# Mutating a minibinder against a DYT1-like transcription factor

The target is the DYT1-like transcription factor of Syzygium oleosum.

Target sequence: MQIPKNLLIIFVQTYMSIDSDPANFLVLFCLCQMNLATILDDAESYIVELQKNVKALSDQLLETEALCEDRPKALVDEIDAAQDMEANGIKPDVQVTSIDEHKLWIKIVIPKRRSRFTKLLETLSICGFELTDPSVTAFKGAMLISSCMEGASGEMLKASRTKDLLQEIIKGI

Starting minibinder: GRPTVTVTVSDAGIIIITVTVPIILDGKPRTLTITPYYDEDDGRVFIRVQIRNKDDRIIESRSRVVELPQ

Folding the sequences together gives this model.
Amino acid sequence: MQIPKNLLIIFVQTYMSIDSDPANFLVLFCLCQMNLATILDDAESYIVELQKNVKALSDQLLETEALCEDRPKALVDEIDAAQDMEANGIKPDVQVTSIDEHKLWIKIVIPKRRSRFTKLLETLSICGFELTDPSVTAFKGAMLISSCMEGASGEMLKASRTKDLLQEIIKGI
Amino acid sequence: GRPTVTVTVSDAGIIIITVTVPIILDGKPRTLTITPYYDEDDGRVFIRVQIRNKDDRIIESRSRVVELPQ
Repeated sequence: MQIPKNLLIIFVQTYMSIDSDPANFLVLFCLCQMNLATILDDAESYIVELQKNVKALSDQLLETEALCEDRPKALVDEIDAAQDMEANGIKPDVQVTSIDEHKLWIKIVIPKRRSRFTKLLETLSICGFELTDPSVTAFKGAMLISSCMEGASGEMLKASRTKDLLQEIIKGI
Repeated sequence: GRPTVTVTVSDAGIIIITVTVPIILDGKPRTLTITPYYDEDDGRVFIRVQIRNKDDRIIESRSRVVELPQ
């Protein structure tokens, strides 16, 4: 059943096409005196509400496969993904290239594992880094991530140090 | 200016929604960006809110991970 993510997309597009609500919601963020914590709380509430609405519409669309799918343990999934990568000649890799003094371009090839992308984002944020407009694809057991990377406070970044840090972060996620 | 919204869906199970709003902060033009990253595999959402200056540099950023009921 591939419908849930398609329904989420349709739901978001439908809600964003309702002329007044998305723009008014964001104006209310601005009127809350630019407190990012408050804006983040409001964005979280809005996204949770959208998720509930998508779920309700999905339930109305009826037939659900009666499968209680527990996801395999992450370690087992990673071993299978790494074997699939090796069988297809895909090697894990981390590349970091300077775009300018404040921006790096990164490419990461790692075995696909549950929650690995959001754990990467969370860990990078804790370390003071931001990915901008990342591209994430899955191929033959691999997760391929390409993105611009910046410092969360606009600071300058060094490619070699950042590469070493990324390699350590990837070990822990 | 009106908010700009983009939605990206990948076969990796990642959905990215980017909302960008031009704003004025302390008399200066700024760009507010709100970006939830949804991982359908486990229902986690990473939400990022950031402000960029006129030169497109990040001047402030905050984030949160939310686990949605499945």

All structures and binding changes described here are computational predictions, not experimental observations.

## 1. R48Q + R62E

In the binder's fourth strand, R48 forms a salt bridge with target E130 and a hydrogen bond to the backbone of target L131. R62, in the fifth strand, rests against target L36. Predicted affinity increases, and this variant becomes the incumbent.

Q48 gives up the salt bridge but keeps the backbone bond, so a positive charge appears dispensable here. E62 reaches both L36 and L40 of the target, and the pose shifts. Neither mutation can be credited alone.

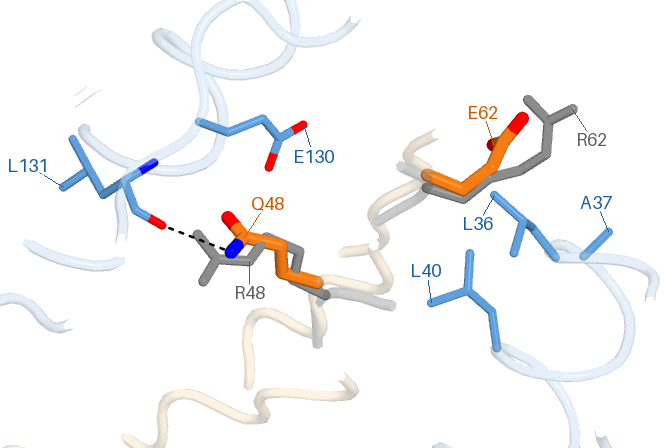
R48Q + R62E near target L36, L40, E130 and L131, with old side chains gray, new ones orange and target residues blue. Dashes in these pictures mark polar contacts in a single prediction; the discussion ignores those that don't recur across predictions.

## 2. P3W + A12E

Both positions lie in binder loops: P3 has no lasting contact, while A12 nestles against target V136, T137 and A138. The pair is expected to hurt binding greatly.

W3 finds target A23 and E12 pairs with target K112, but binder S10 and D11 lose their hydrogen bonds to the target backbone. A larger residue at 12 may displace its neighbors.

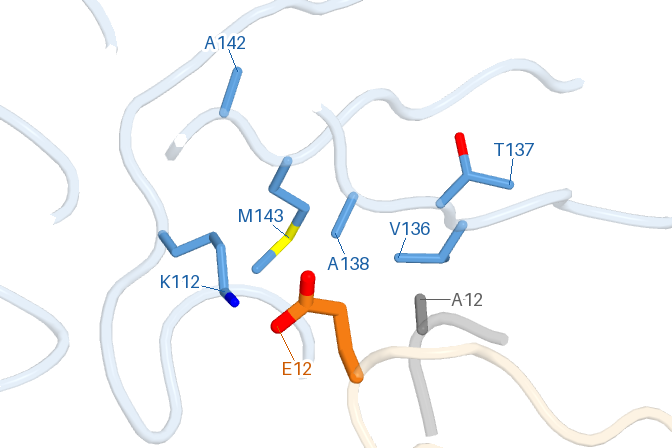
A12E beside target K112, V136, T137 and A138.

## 3. V21F + I47M

Binder V21, in the second strand, makes no regular contact. Binder I47, in the fourth, lies on the target helix bearing L40, A43, E44 and I47. The combination is computed to be unfavorable.

M47 touches the same residues and F21 adds target V27, yet binder I34 and P36 lose their packing on that helix. Flexible methionine may support the surrounding fit less well than branched isoleucine, though V21F could also be responsible.

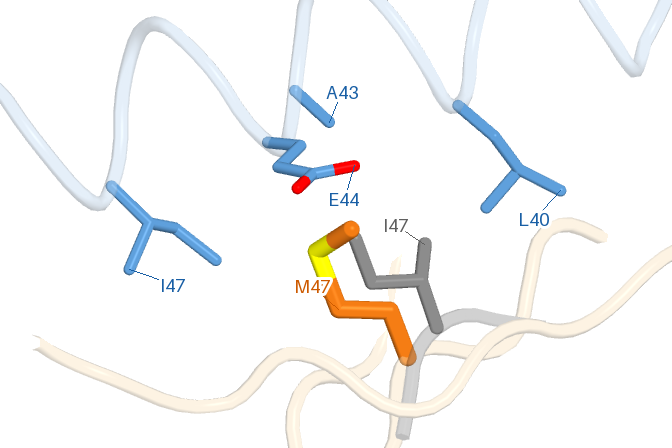
I47M against target L40, A43, E44 and I47.

## 4. S10I + I16Y + R44S + R64H

Binder S10 hydrogen-bonds to the backbone of target V136, and I16 grazes target P134. The binder's R44 forms a salt bridge with target E122, and its R64 with target D41 and E44. Predicted affinity decreases sharply.

The binder adopts a different pose. Y16 bonds to the target's P134 backbone, but I10 has no hydroxyl to donate, and neither S44 nor H64 keeps a salt bridge. These polar losses probably outweigh the gain.

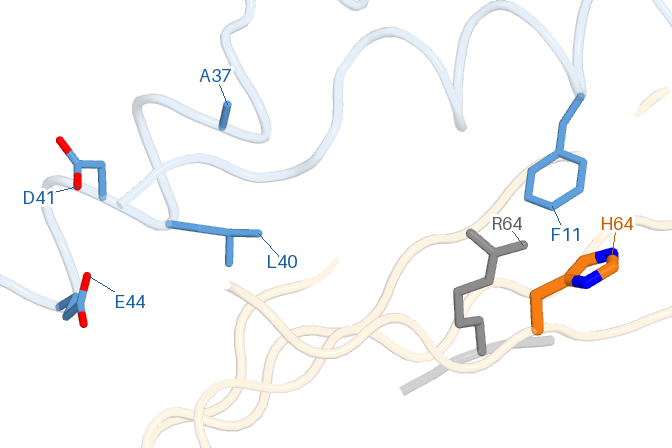
R64H near target L40, D41 and E44.

## 5. A12T + D42H + S61H + L68T

Binder A12 sits against target V136 to A138, and loop residue D42 hydrogen-bonds to target S115. Binder S61, in the fifth strand, bonds to target E130 and the A152 backbone, while L68 touches target Q51. These mutations are predicted to diminish binding severely.

No reliable pose emerges. Histidine may be a poor substitute for two short hydrogen-bonding side chains, but the cause cannot be isolated.

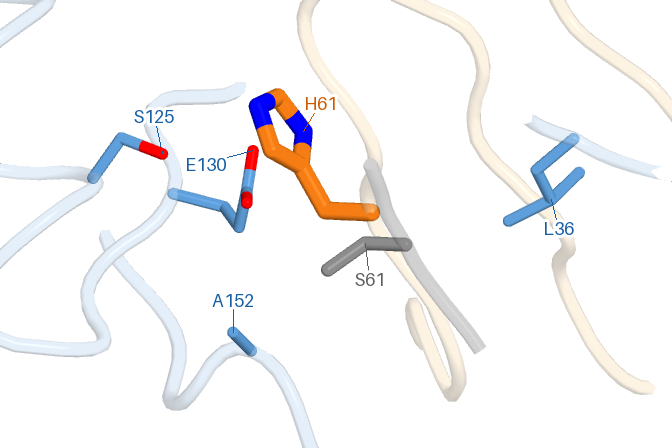
S61H, overlaid on the earlier design's pose, near target S125, E130 and A152.

## 6. V9I + S61I

Binder V9, in the first strand, touches target I9, and binder S61 holds its hydrogen bonds to target E130 and A152. The variant is expected to hurt binding.

The new isoleucine at 9 keeps no consistent contact. I61 still leans on target E130 but cannot form serine's bonds, suggesting that nonpolar contact does not replace the hydroxyl.

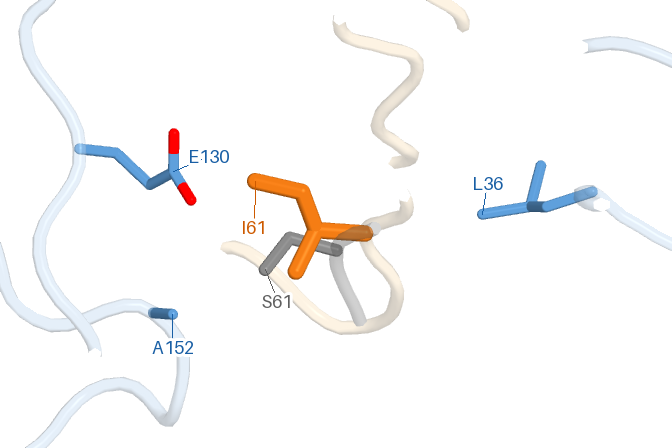
S61I beside target L36, E130 and A152.

## 7. V7E + D42G + E60I + S61W

Binder V7 brushes target V12 and Q13, and E60 rests on target L36. The binder's D42 and S61 again supply bonds to target S115 and E130, respectively. The result is computed to be highly unfavorable.

The complex cannot be modelled with confidence. Glycine removes the carboxylate at 42 and tryptophan puts a bulky ring in place of serine, either of which could disrupt docking.

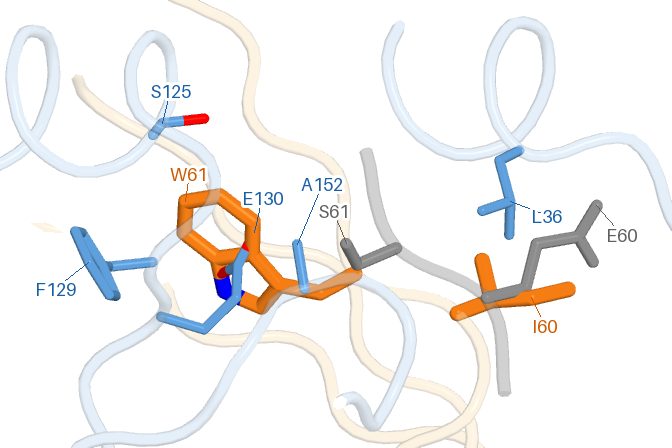
S61W + E60I, overlaid on the earlier design's pose, near target L36, E130 and A152.

## 8. Y38D

Y38, in the binder's third strand, lies against target L8. Predicted affinity is essentially unchanged, and the incumbent stays.

D38 only skims that leucine, and the binder loses some packing on target R114 and I47. Since a small, charged residue is tolerated, the aromatic contact probably contributes little.

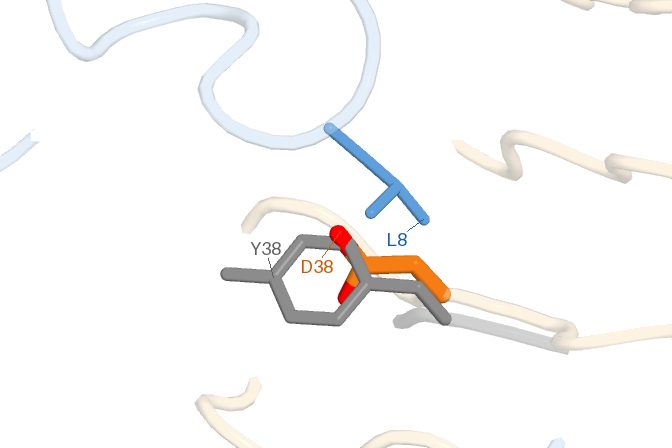
Y38D next to target L8.

## 9. S61G + R64Y

Binder S61 bonds to target E130 and A152, while binder R64 crosses target L40 and pairs with D41 and E44. Replacing both is predicted to diminish binding.

G61 bonds to target A152 through its backbone but loses E130, and Y64 finds no stable partner. The pose shifts, with binder L32 and I34 leaving target I39. The missing hydroxyl and positive charge are both plausible causes.

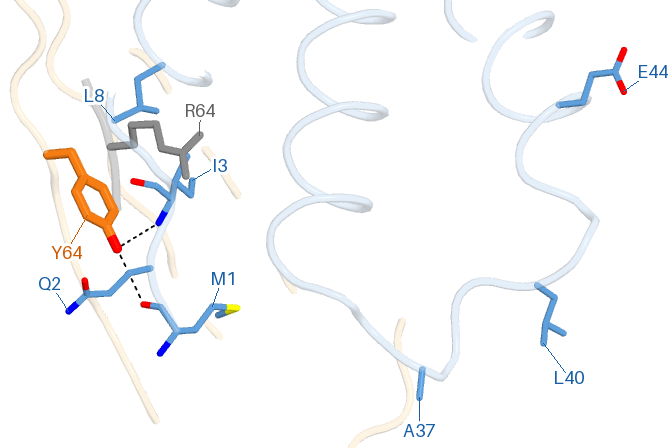
R64Y near target L8, A37, L40 and E44.

## 10. V7I + I16L

Binder V7, in the first strand, lightly touches target V12 and Q13. Binder I16, in the second, just reaches target P134. Predicted affinity decreases steeply.

Both replacements make fuller contact, I7 with target V12 and L16 with target P134. Elsewhere, however, binder R44 loses its salt bridge to target E122, and D42 its bond to the target's S115 backbone. Even conservative mutations may disturb distant polar contacts, although these losses hardly explain so large an effect.

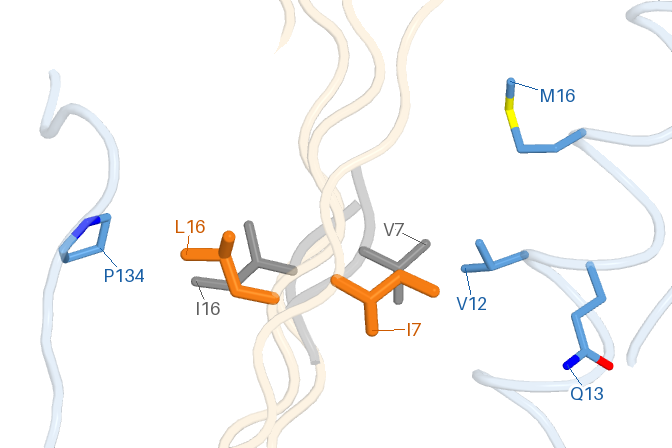
V7I + I16L with target V12, Q13, M16 and P134.

## 11. Q50I

Q50, in the binder's fourth strand, makes glancing contact with target E130, L131 and T132. This mutation is expected to help, and the variant takes over as incumbent.

I50 itself still makes little contact. Around it, binder Q48 gains a hydrogen bond to target E130 and S61 settles against target A152, while R52 loses its bond to target T132. Isoleucine favors strand conformations, so the benefit may come from positioning its neighbors.

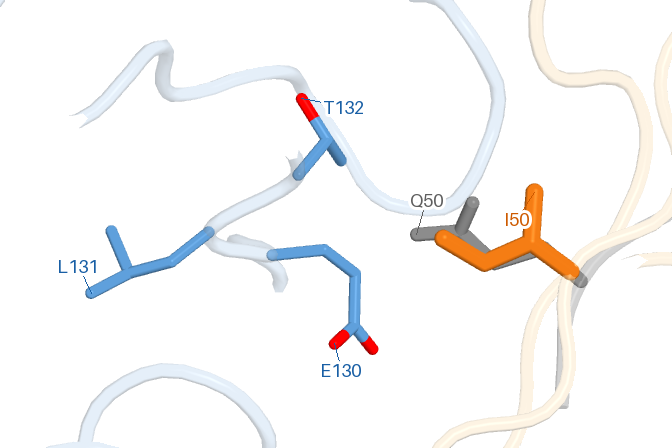
Q50I beside target E130, L131 and T132.

## 12. D11L

Binder loop residue D11 hydrogen-bonds to the backbone of target A138. The mutation is computed to be unfavorable.

L11 only brushes target T137 and A138. Its hydrocarbon side chain cannot form a hydrogen bond, which is the likely cost.

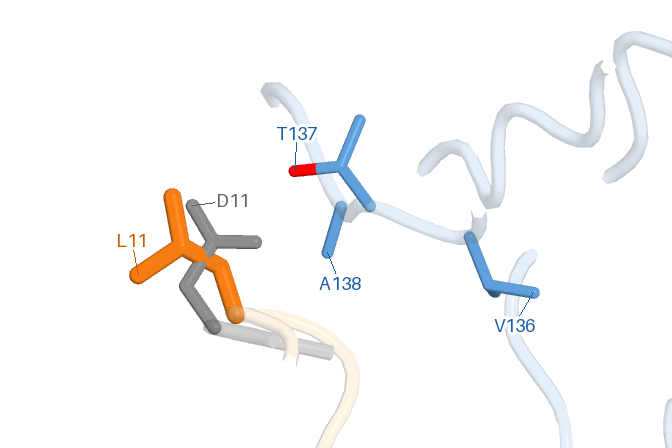
D11L near target V136, T137 and A138.

## 13. V5Q + A12D + D42S + E62K

Binder V5 has no persistent contact in the incumbent. A12 touches target V136 and T137, D42 bonds to target S115, and E62 lies on target L36 and L40. Together the mutations are expected to hurt binding badly.

No dependable pose is found. As in earlier variants, enlarging binder residue 12 and removing the carboxylate at 42 are suspects, now joined by a charge reversal at 62.

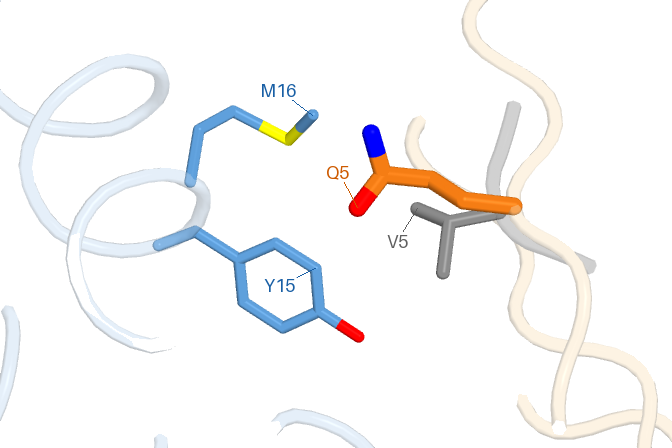
V5Q, overlaid on the earlier design's pose, near target Y15 and M16.

## 14. L32K + D42R + I50K + R64N

Binder L32 packs against target I39, D42 bonds to target S115, I50 skims target E130 and T132, and R64 pairs with target D41 and E44. A large decrease in affinity is predicted.

The binder's placement becomes uncertain. R42 would bring positive charge near target R114 and K119, N64 cannot form salt bridges, and the lysines replace nonpolar strand residues. Any of these could contribute.

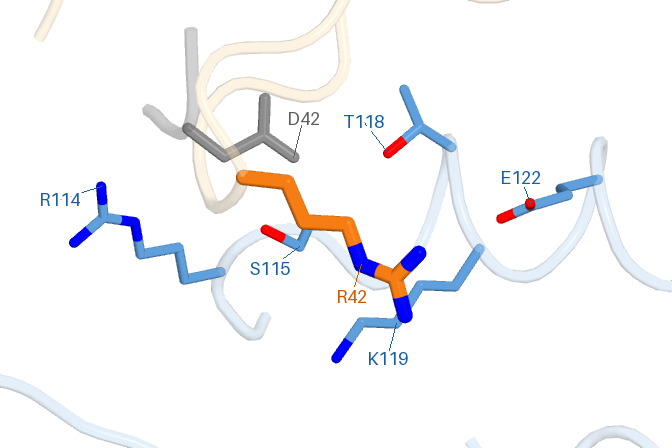
D42R, overlaid on the earlier design's pose, near target R114, S115, K119 and E122.

## 15. P3A + I58Y + S61Y + R64Q

Binder P3 has no regular partner, whereas loop residue I58 touches target E150 and makes a backbone bond with target G154. Binder S61 and R64 retain their polar contacts, including target E130 and E44, respectively. This set is predicted to diminish binding greatly.

Again there is no trustworthy pose. The tyrosines may crowd the region around target A152, and glutamine lacks arginine's charge.

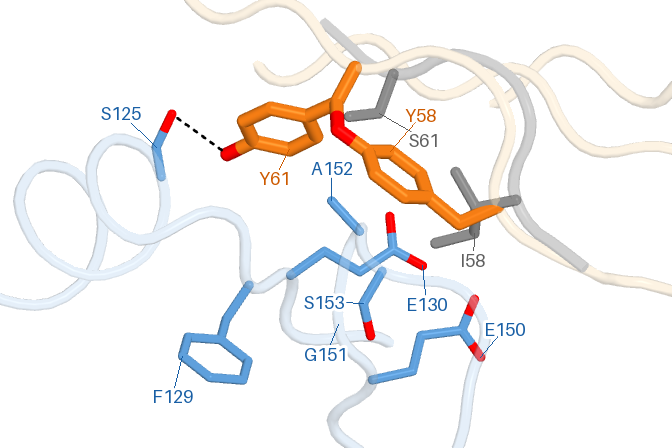
I58Y + S61Y near target E130, E150 and A152.

## 16. S10D + I15V + Y37K + R44L

Binder S10 bonds to the backbone of target V136, and I15 touches target L8. Y37, in the third strand, covers target F117, L121 and P134, while R44 lies loosely near target T118 and E122. The variant is computed to be strongly unfavorable.

Its pose cannot be assigned reliably. Trading an aromatic ring for a charged lysine on a hydrophobic patch is a plausible cause, though the other mutations may share the blame.

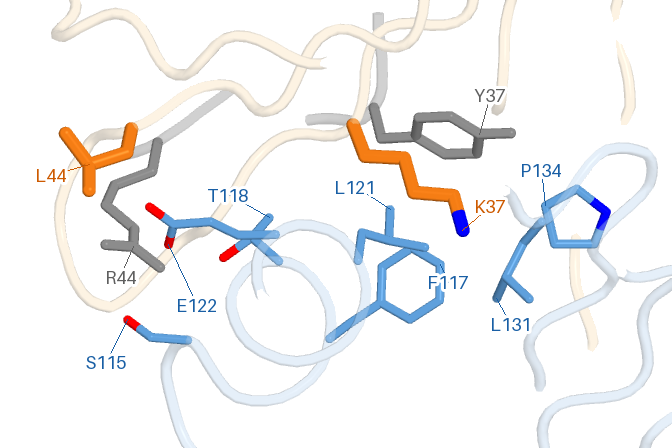
Y37K + R44L, overlaid on the earlier design's pose, near target F117, L121, E122 and P134.

## 17. T8R

T8, in the binder's first strand, makes no sustained contact. Predicted affinity stays about level, so the incumbent is retained.

R8 forms a salt bridge with target D133 and bonds to the target's P134 backbone, while binder I23 leaves target M34. The cost of desolvating and ordering a long side chain may cancel the new bonds.

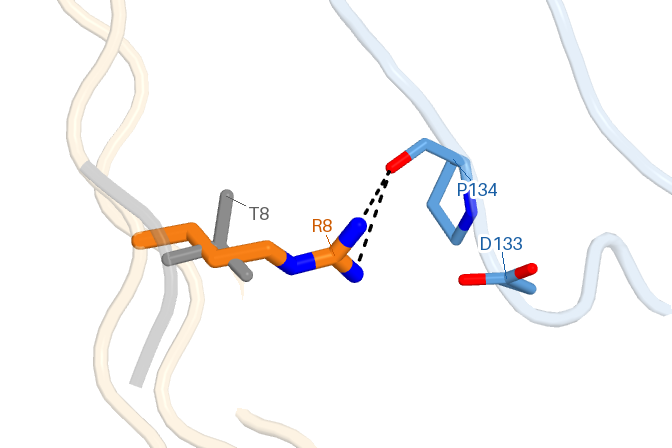
T8R beside target D133 and P134.

## 18. T8R + D11N + P36L + E60R

Binder T8 lacks a partner, and D11 bonds to the backbone of target A138. Binder P36, in the third strand, touches target I47, and binder E60 rests on target L36. The combination is predicted to boost binding and becomes the incumbent.

N11 keeps the backbone bond that leucine lost and adds packing on target A138. Residues 36 and 60 keep their partners, while R8 now makes no lasting contact. Replacing proline may regularize the binder's strand, but no variant isolates the source of the gain.

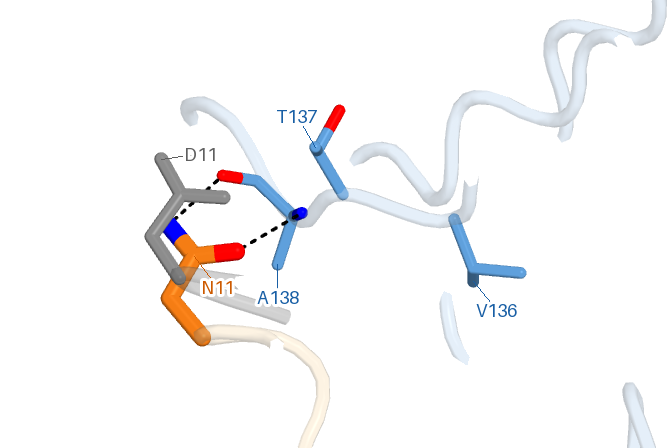
D11N near target V136, T137 and A138.

## What the predictions favor

Variant 18 is the best overall, carrying T8R + D11N + P36L + R48Q + Q50I + E60R + R62E. It is predicted to bind far better than the starting design, with a confidently modelled interface.

Final minibinder: GRPTVTVRVSNAGIIIITVTVPIILDGKPRTLTITLYYDEDDGRVFIQVIIRNKDDRIIRSESRVVELPQ

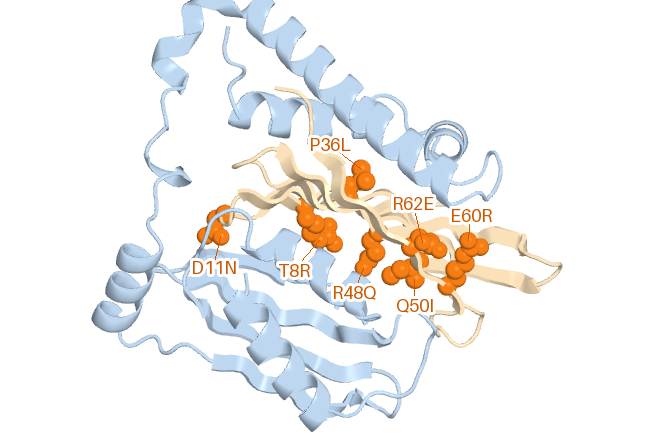
The final complex, with the target pale blue, the binder pale orange and side chains that differ from the start as orange spheres.

The predictions favor aromatic binder residues at 37 and 46 over the target patch around F117 and L121, and aliphatic ones at 36, 47 and 49 against the target helix bearing L40 and I47. This advice rests mainly on modelled contacts. At binder position 50, isoleucine is preferred to glutamine despite making little contact.

Polar contacts surround this packing. The favored binder has S10 and N11 bonding to the target backbone at V136 and A138, with a small A12 alongside. It uses D42 for target S115, Q48 and S61 for target E130, R44 for target E122, and R64 for target D41 and E44. Every variant altering binder position 12, 42, 44, 61 or 64 is predicted to bind worse, although each also carries other mutations.

The predictions discourage nonpolar replacements for these hydrogen-bonding residues, added bulk at binder positions 12 and 61, and loss of the positive charge at 64. They also caution against adding contacts for their own sake, since a new salt bridge or closer packing can leave computed affinity unchanged, or lower it when existing bonds are lost.